Scientist: How does an antibody grip a site where charged side chains sit among hydrophobic groups and exposed backbone? The target is the plasmid maintenance system killer protein from Acetobacteraceae.

Its sequence: MEIDSIAHKGLRRFFETGNAKGLVGDINRLRKMLAFIDAAGSLEELSVPPNYGLHPLTGDRAGTWSMTVTKNWRLTFRVSEAGALLDMTLEDYHGS

The starting Fv, numbered sequentially along each chain: VH: QVQLVQSGAEVKKPGASVKVSCKASGYTVDDSQMNWVRQAPGQGLEWMGEILFEDGKTYYDEKFQGRVTMTRDTSISTAYMELSRLRSDDTAVYYCARRPGRRKSAFLYWGQGTTVTVSS VL: DIQMTQSPSFLSASVGDRVTITCRASQSISNYLAWYQQKPEKAPKRLIYKASTLQSGVPSRFSGSGSGTEFTLTISSLQPEDFATYYCQQYDSRPWTFGQGTKLEIK

A model of the two together, with the target as the first chain:
């Protein structure tokens, strides 16, 4: 799927150049996740690996999708009608 | 939803200038660009140029160099294309179009088009 | 500049037909080739990018193939809504250039 916009500056730099400056967490897992997203043809394909935990958010976050990078970090994005990923970011997830 | 909404139709005389706007919504424009593509009546598509929102850097097709000026206002997510010294063969529909991301990509999102008619 | 040449410029076909449109680049563009569909008074719609990757929401009867200098768009079973003008576009290097278009009409 095309990664259209990345709202997080450190993630954008990492995706464009491989430079992980300003990122925290499991960088190798994030690299594999981004490569998988880039190669996937649909949300259905993104949902296949259970350990990525792809799911839609609800309520005032409706329209946003989440994937698990680590227990404390989520990769989130929206999906345009054209199927491209918008405003991709890393979010600190504190379980509660 | 990503949406590109252009300014309305224009009628101009030869020698005048036209400025077409393209307002983007539904995404963060900071890391994006806007392209302009025109189509003369009954003709194909012709790329005119590109502007980057981040720094305002422009790339123009040589055929329009010196007559086209592309600008943007990031505060209102709007790109502009101005074409000067208009001729009758500049009569066309002018589209803004956006490619996804900053990697090599083709136009995915298109404005509705702005008809510019140049007649004496 | 990279010239894009489409063939044919004009194609007449019936519903249910298999149609093929070709696009040739004046130099190698790797797989940086897109196909667009345009209906009268509408903006172009991207069908295919990277030569063969189908745009989300585009029917599976559309397919693309090729690399380097020769590319094809195939519609396996033509539907009434497929009568339109089709453009290829290279995005390997600026200036971005389009083929002249192929108008597909009902027979």
């Amino acid at each position: 799927m095309e990664i259209d916009s990345i709202a997080h500056k450190g993630l954008r730099r990492f995706f464009e150049t491989g430079n992980a400056k300003g990122l925290v967490g499991d960088i190798n897992r994030l690299r594999k996740m981004l490569a998988f997203i880039d190669a996937a043809g649909s949300l259905e394909e993104l949902s296949v690996p259970p350990n990525y935990g792809l799911h839609p958010l609800t309520g005032d976050r409706a329209g946003t999708w989440s994937m698990t990078v680590t227990k404390n970090w989520r990769l989130t994005f929206r999906v345009s009608e054209a199927g491209a990923l918008l405003d991709m970011t890393l979010e600190d997830y504190h379980g509660s | 939803q990503v949406q590109l909404v252009q300014s309305g139709a224009e009628v101009k005389k030869p020698g005048a200038s036209v400025k077409v706007s393209c307002k983007a919504s539904g995404y963060t424009v900071d890391d994006s660009q806007m392209n302009w593509v025109r189509q003369a009546p009954g003709q194909g598509l012709e790329w005119m140029g590109e502007i980057l929102f981040e720094d305002g850097k422009t790339y123009y097709d040589e055929k329009f160099q010196g007559r086209v000026t592309m600008t943007r206002d990031t505060s209102i997510s709007t790109a502009y294309m101005e074409l000067s010294r208009l001729r009758s063969d500049d009569t066309a529909v002018y589209y803004c179009a956006r490619r996804p991301g900053r990697r090599k990509s083709a136009f995915l999102y298109w404005g509705q088009g702005t008809t510019v008619t140049v007649s004496s | 500049d990279i010239q894009m040449t489409q063939s044919p410029s004009f194609l007449s076909a019936s519903v249910g037909d298999r149609v093929t449109i070709t696009c040739r680049a004046s130099q190698s563009i790797s797989n940086y080739l897109a196909w667009y569909q345009q209906k009268p008074e509408k903006a172009p719609k991207r069908l295919i990018y990277k030569a063969s990757t189908l745009q989300s929401g585009v029917p599976s009867r559309f397919s693309g193939s090729g690399s380097g200098t020769e590319f094809t768009l195939t519609i396996s079973s033509l539907q009434p809504e497929d009568f339109a003008t089709y453009y290829c576009q290279q995005y390997d290097s600026r200036p971005w250039t389009f083929g002249q278009g192929t108008k597909l009409e009902i027979k």

Colleague: Every structure and outcome here is a computed prediction, untested by experiment.

Scientist: Heavy-chain p.Thr28Ser: keep or toss?

Colleague: Either; predicted binding is about the same. In CDR-H1, Thr28 hydrogen-bonds to target Asp87. Serine makes no lasting contact, so those bonds seem dispensable.

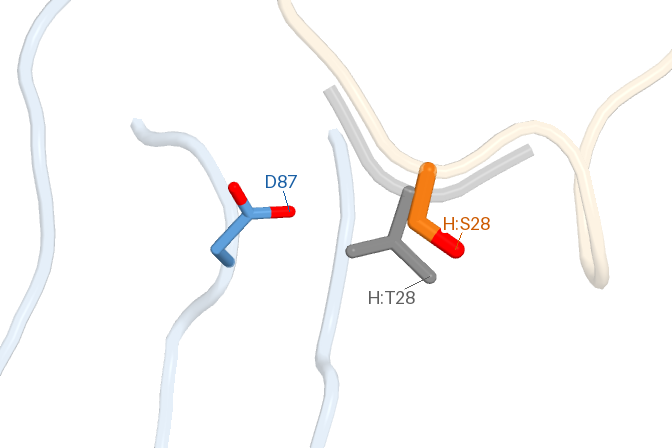
Heavy-chain p.Thr28Ser beside target Asp87, with the old side chain gray, the new orange and the target blue. In every panel, a dashed line is a polar contact in that particular model; the text counts only contacts that most of the models share.

Scientist: Is binding worse or better with heavy-chain p.Leu108His?

Colleague: Worse, as modelled. This CDR-H3 position trades packing against target Ala82 for a hydrogen bond to target Asp4. Heavy-chain Gly101 and Tyr109 each lose a bond to that aspartate, which may outweigh contacts gained elsewhere.

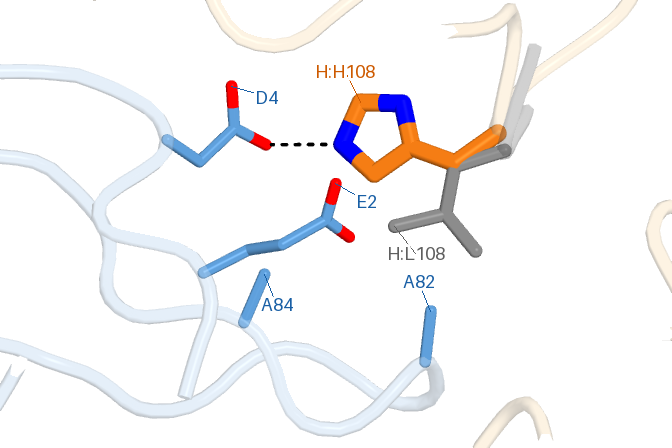
Heavy-chain p.Leu108His near target Asp4 and Ala82.

Scientist: Is heavy-chain p.Arg98His/p.Pro100Lys/p.Leu108Glu likely to harm binding?

Colleague: Yes, the predicted harm is large. In the parent, these CDR-H3 residues respectively form a salt bridge with target Asp4, rest against target Glu2 and Asp4, and touch target Ala82. The variant cannot be placed reliably, and no single substitution can be blamed.

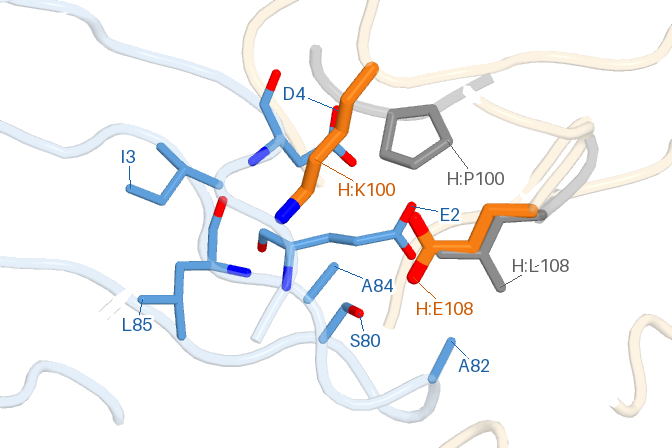
Heavy-chain p.Pro100Lys/p.Leu108Glu overlaid on the parent's pose near target Glu2, Asp4 and Ala82.

Scientist: What is your best estimate for heavy-chain p.Arg103Lys?

Colleague: It preserves binding, by this estimate. Lysine still lies against target Phe15 but loses arginine's bond to that residue's backbone and its salt bridge with target Asp38. Neither appears essential.

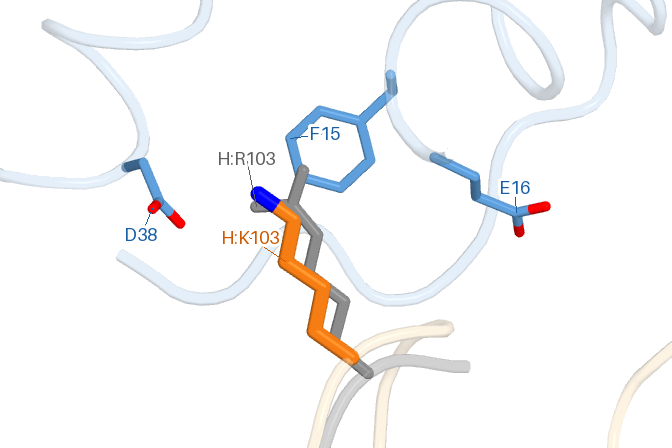
Heavy-chain p.Arg103Lys near target Phe15 and Asp38.

Scientist: Is heavy-chain p.Tyr109Thr worse than the parent?

Colleague: No, it is predicted to be equivalent. Tyrosine, ending CDR-H3, hydrogen-bonds to target Asp4 and Ser80, while threonine holds no stable contact. The contacts don't explain this tolerance.

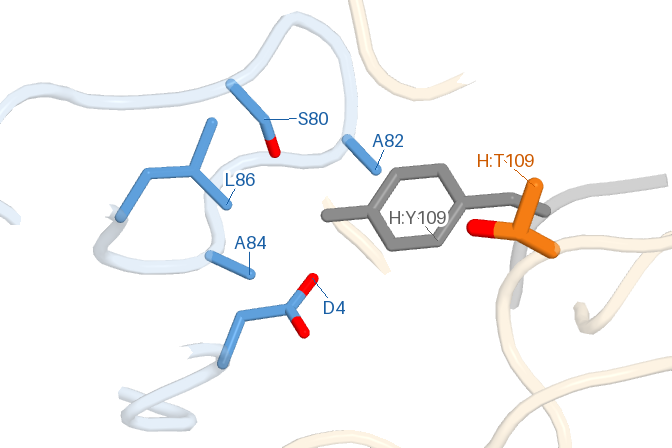
Heavy-chain p.Tyr109Thr near target Asp4 and Ser80.

Scientist: If we make heavy-chain p.Tyr27Glu, do we lose affinity?

Colleague: Yes, predicted affinity falls. This CDR-H1 tyrosine only grazes target Arg78, Leu86 and Asp87. The variant's pose is uncertain; perhaps the ring supports the loop, or the target aspartate repels glutamate.

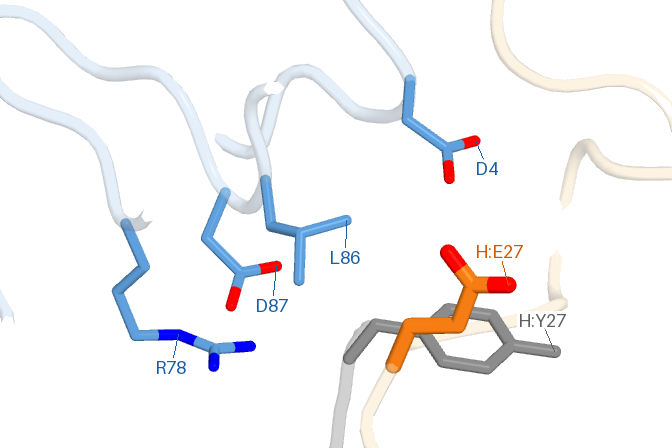
Heavy-chain p.Tyr27Glu near target Arg78, Leu86 and Asp87.

Scientist: Heavy-chain p.Asp31Tyr/p.Pro100Ala/p.Leu108Ile: keep or toss?

Colleague: Either; computed binding hardly moves. In CDR-H1, Tyr31 touches target Arg12 without aspartate's salt bridge. Ala100 and Ile108 retain their predecessors' packing, though light-chain Gln55 loses its bond to target Ala82. The starting design remains the parent.

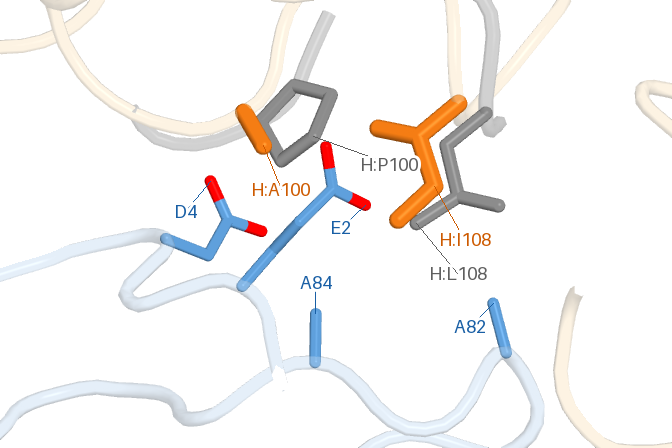
Heavy-chain p.Pro100Ala/p.Leu108Ile near target Glu2, Asp4 and Ala82.

Scientist: Is binding worse or better with heavy-chain p.Pro100Tyr?

Colleague: Far worse, by prediction, with no dependable pose. Proline and alanine both fit against target Glu2 and Asp4, so tyrosine is probably too bulky.

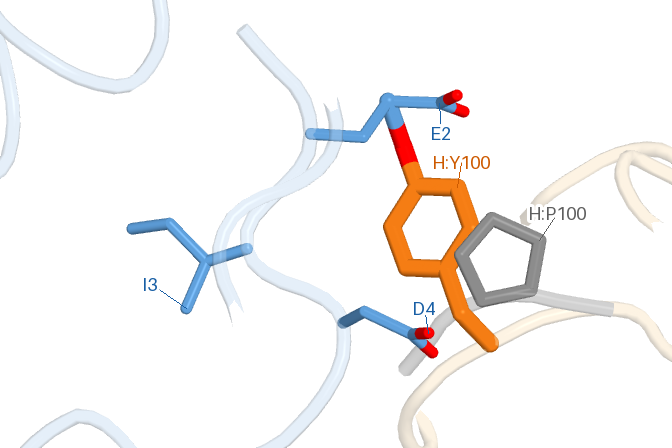
Heavy-chain p.Pro100Tyr near target Glu2, Ile3 and Asp4.

Scientist: Is heavy-chain p.Gly101Val likely to be harmful?

Colleague: No, it is predicted to help, and this variant becomes the parent. Valine keeps glycine's backbone pairing with target Asp4 and adds packing against target Asp4, Ile6, Arg12 and Phe15, plausibly filling space that glycine leaves empty. Its neighbors shift too: heavy-chain Arg102 moves its salt bridge from target Glu16 to Asp38, and heavy-chain Arg103 loses its bond to target Phe15.

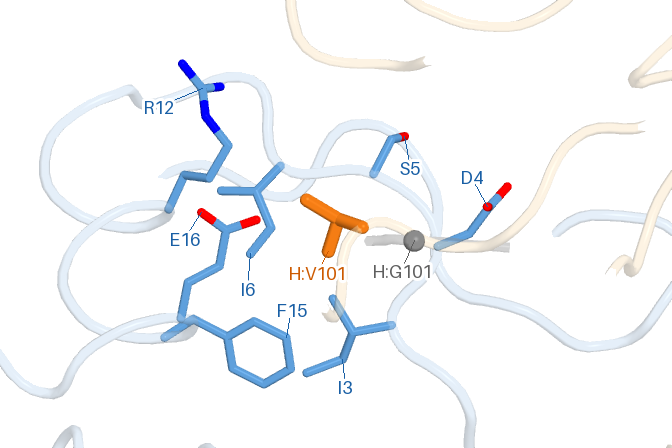
Heavy-chain p.Gly101Val among target Asp4, Ile6, Arg12 and Phe15.

Scientist: Would you estimate that heavy-chain p.Leu108Asp strengthens, weakens or preserves binding?

Colleague: Weakens it greatly, by this estimate. No trustworthy pose emerges. Replacing leucine at target Ala82 likely sacrifices nonpolar packing and brings negative charge near target Glu2 and Asp4.

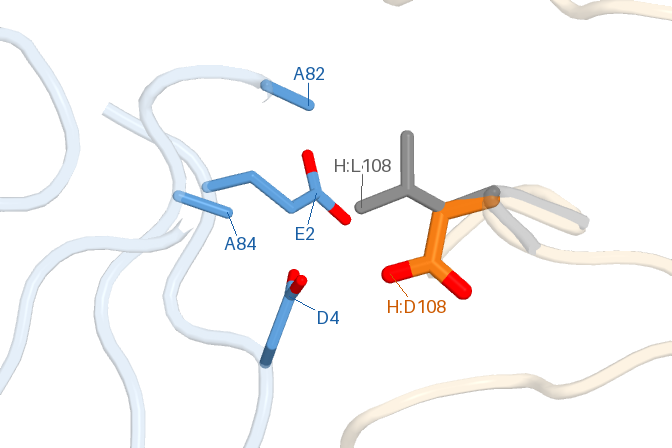
Heavy-chain p.Leu108Asp near target Glu2, Asp4 and Ala82.

Scientist: Does light-chain p.Ser56Asp bind worse than the parent?

Colleague: Yes, it is modelled as worse. This CDR-L2 serine skims target Ala82 and Gly83, whereas aspartate presses against the glycine. That alone doesn't explain the loss, though stripping water from an unpaired charge could be costly.

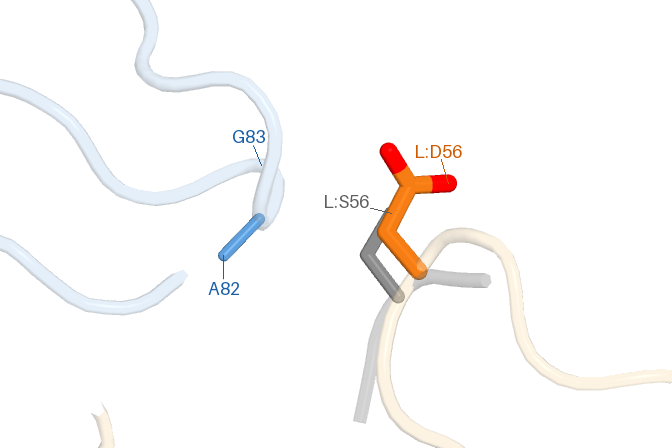
Light-chain p.Ser56Asp beside target Ala82 and Gly83.

Scientist: Do we lose affinity with heavy-chain p.Thr28Asp?

Colleague: No, predicted affinity is kept, and the parent stays. The bonds to target Asp87 vanish, as with serine. Heavy-chain Val101 loses its contacts with target Asp4, but heavy-chain Arg102 gains contacts there, possibly compensating.

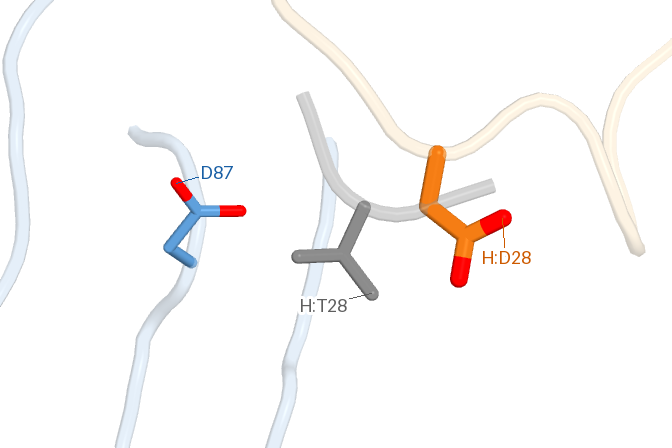
Heavy-chain p.Thr28Asp beside target Asp87.

Scientist: Heavy-chain p.Arg98Leu/p.Arg103Ile/p.Tyr109Asp: keep or toss?

Colleague: Toss; predicted binding worsens sharply, and the pose is unresolved. In the parent, Arg98 and Tyr109 both engage target Asp4, while Arg103 has no persistent partner. Removing two positive charges and adding a negative one probably suits this acidic patch poorly.

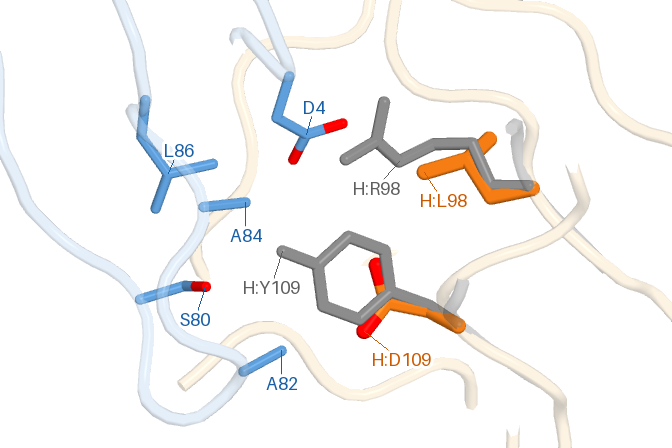
Heavy-chain p.Arg98Leu/p.Tyr109Asp overlaid on the parent's pose near target Asp4 and Ser80.

Scientist: Is binding worse or better with heavy-chain p.Thr28Lys/p.Arg98His/p.Val101Glu?

Colleague: Much worse, as computed, with no reliable placement. Losing arginine's salt bridge to target Asp4 could matter, as could putting a charge where valine meets target Ile6 and Phe15. The three substitutions' effects cannot be separated.

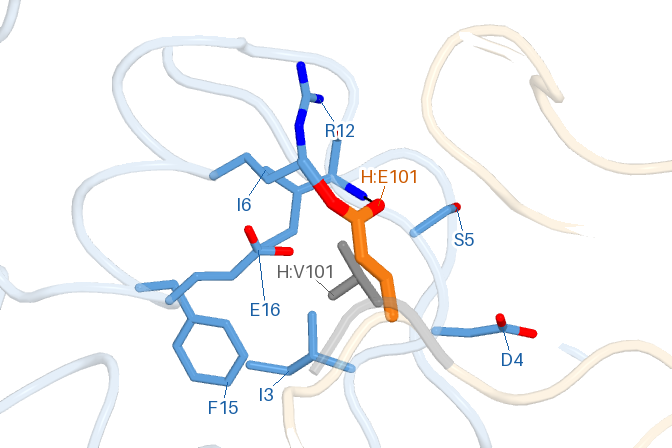
Heavy-chain p.Val101Glu near target Asp4, Ile6 and Phe15.

Scientist: Is heavy-chain p.Glu54Ile/p.Arg103Glu/p.Tyr109Gln likely to hurt?

Colleague: Yes, severely, by prediction. Of these three, only Tyr109 steadily contacts the target in the parent, and threonine is tolerated there in the starting design. With the variant's pose unsettled, contacts explain little; charge reversal near target Asp38 is one possibility.

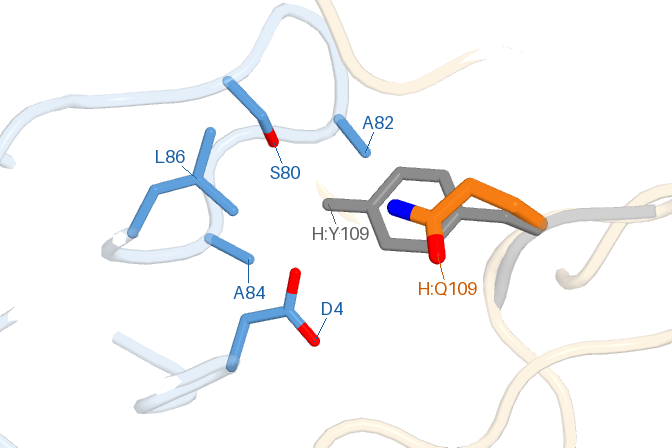
Heavy-chain p.Tyr109Gln overlaid on the parent's pose near target Asp4, Ser80 and Ala82.

Scientist: What is your best estimate for heavy-chain p.Asp31Ser?

Colleague: It strengthens predicted binding and is carried forward. Serine replaces the salt bridge to target Arg12 with a hydrogen bond and adds another to the backbone of target Ile6. A small neutral side chain may fit better here, even though heavy-chain Tyr109 loses its bond to target Asp4.

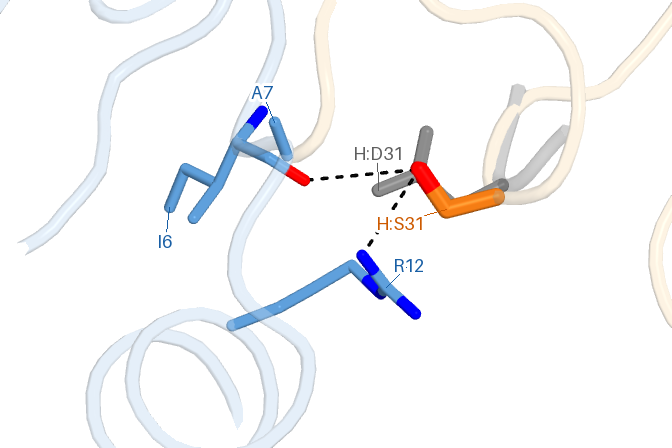
Heavy-chain p.Asp31Ser near target Ile6, Ala7 and Arg12.

Scientist: Is heavy-chain p.Ser31Tyr/p.Leu52Lys with light-chain p.Tyr32Asn worse than that parent?

Colleague: No, it is predicted to bind better and is retained. Heavy-chain Tyr31 exchanges serine's hydrogen bonds for packing along target Ile6, Ala7, His8, Lys9 and Arg12. In CDR-H2, Lys52 forms a salt bridge with target Glu16, where leucine has no lasting contact. Neither residue at light-chain position 32 engages the target steadily. The new packing and charge pair may both help, but neither is isolated, and the earlier variant containing Tyr31 only ties its parent.

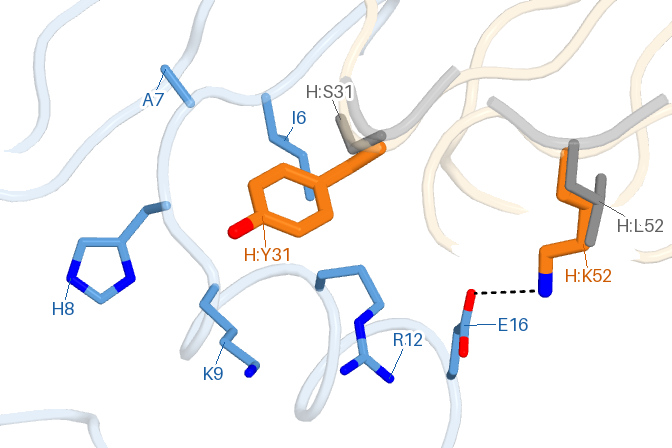
Heavy-chain p.Ser31Tyr/p.Leu52Lys near target Ile6, His8, Lys9, Arg12 and Glu16.

Scientist: Which design is best overall?

Colleague: That last one, which carries heavy-chain p.Asp31Tyr/p.Leu52Lys/p.Gly101Val and light-chain p.Tyr32Asn. It is predicted to bind far better than the start, with a confidently modelled interface.

Its sequence: VH: QVQLVQSGAEVKKPGASVKVSCKASGYTVDYSQMNWVRQAPGQGLEWMGEIKFEDGKTYYDEKFQGRVTMTRDTSISTAYMELSRLRSDDTAVYYCARRPVRRKSAFLYWGQGTTVTVSS VL: DIQMTQSPSFLSASVGDRVTITCRASQSISNNLAWYQQKPEKAPKRLIYKASTLQSGVPSRFSGSGSGTEFTLTISSLQPEDFATYYCQQYDSRPWTFGQGTKLEIK

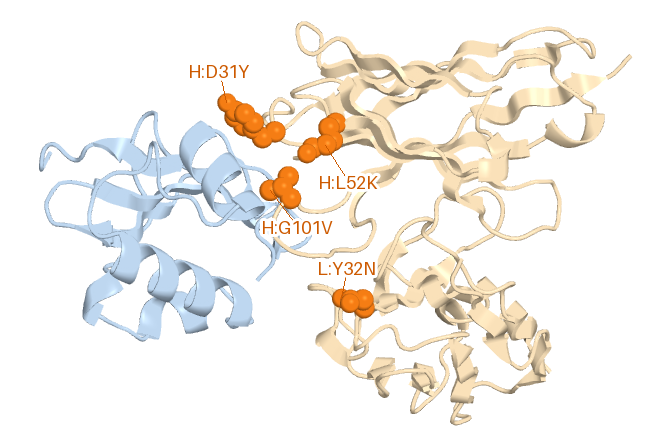
The final complex, with the target pale blue, the binder pale orange and side chains that differ from the start as orange spheres.

Scientist: So what does this target want from a binder?

Colleague: The predictions favor a CDR-H3 that pairs with the backbone of target Ile3 and Asp4 and offers a compact hydrophobic side chain, heavy-chain Val101, to target Ile6 and Phe15. Nearby, they favor a small residue at heavy-chain position 100 and an aliphatic one at 108. At heavy-chain position 31, serine beats aspartate, and tyrosine works within the final combination.

Positive groups meet the target's acids: heavy-chain Arg98 at Asp4, heavy-chain Arg102 and Arg103 at Asp38, heavy-chain Lys52 at Glu16 and light-chain Arg46 at Glu2, though their individual worth is not established. Heavy-chain positions 28, 103 and 109 tolerate some substitutions despite losing polar contacts.

The predictions argue against bulk at heavy-chain position 100, histidine or aspartate at heavy-chain 108, acids at heavy-chain 27 or light-chain 56, and combinations that strip arginines from CDR-H3 while adding negative charge.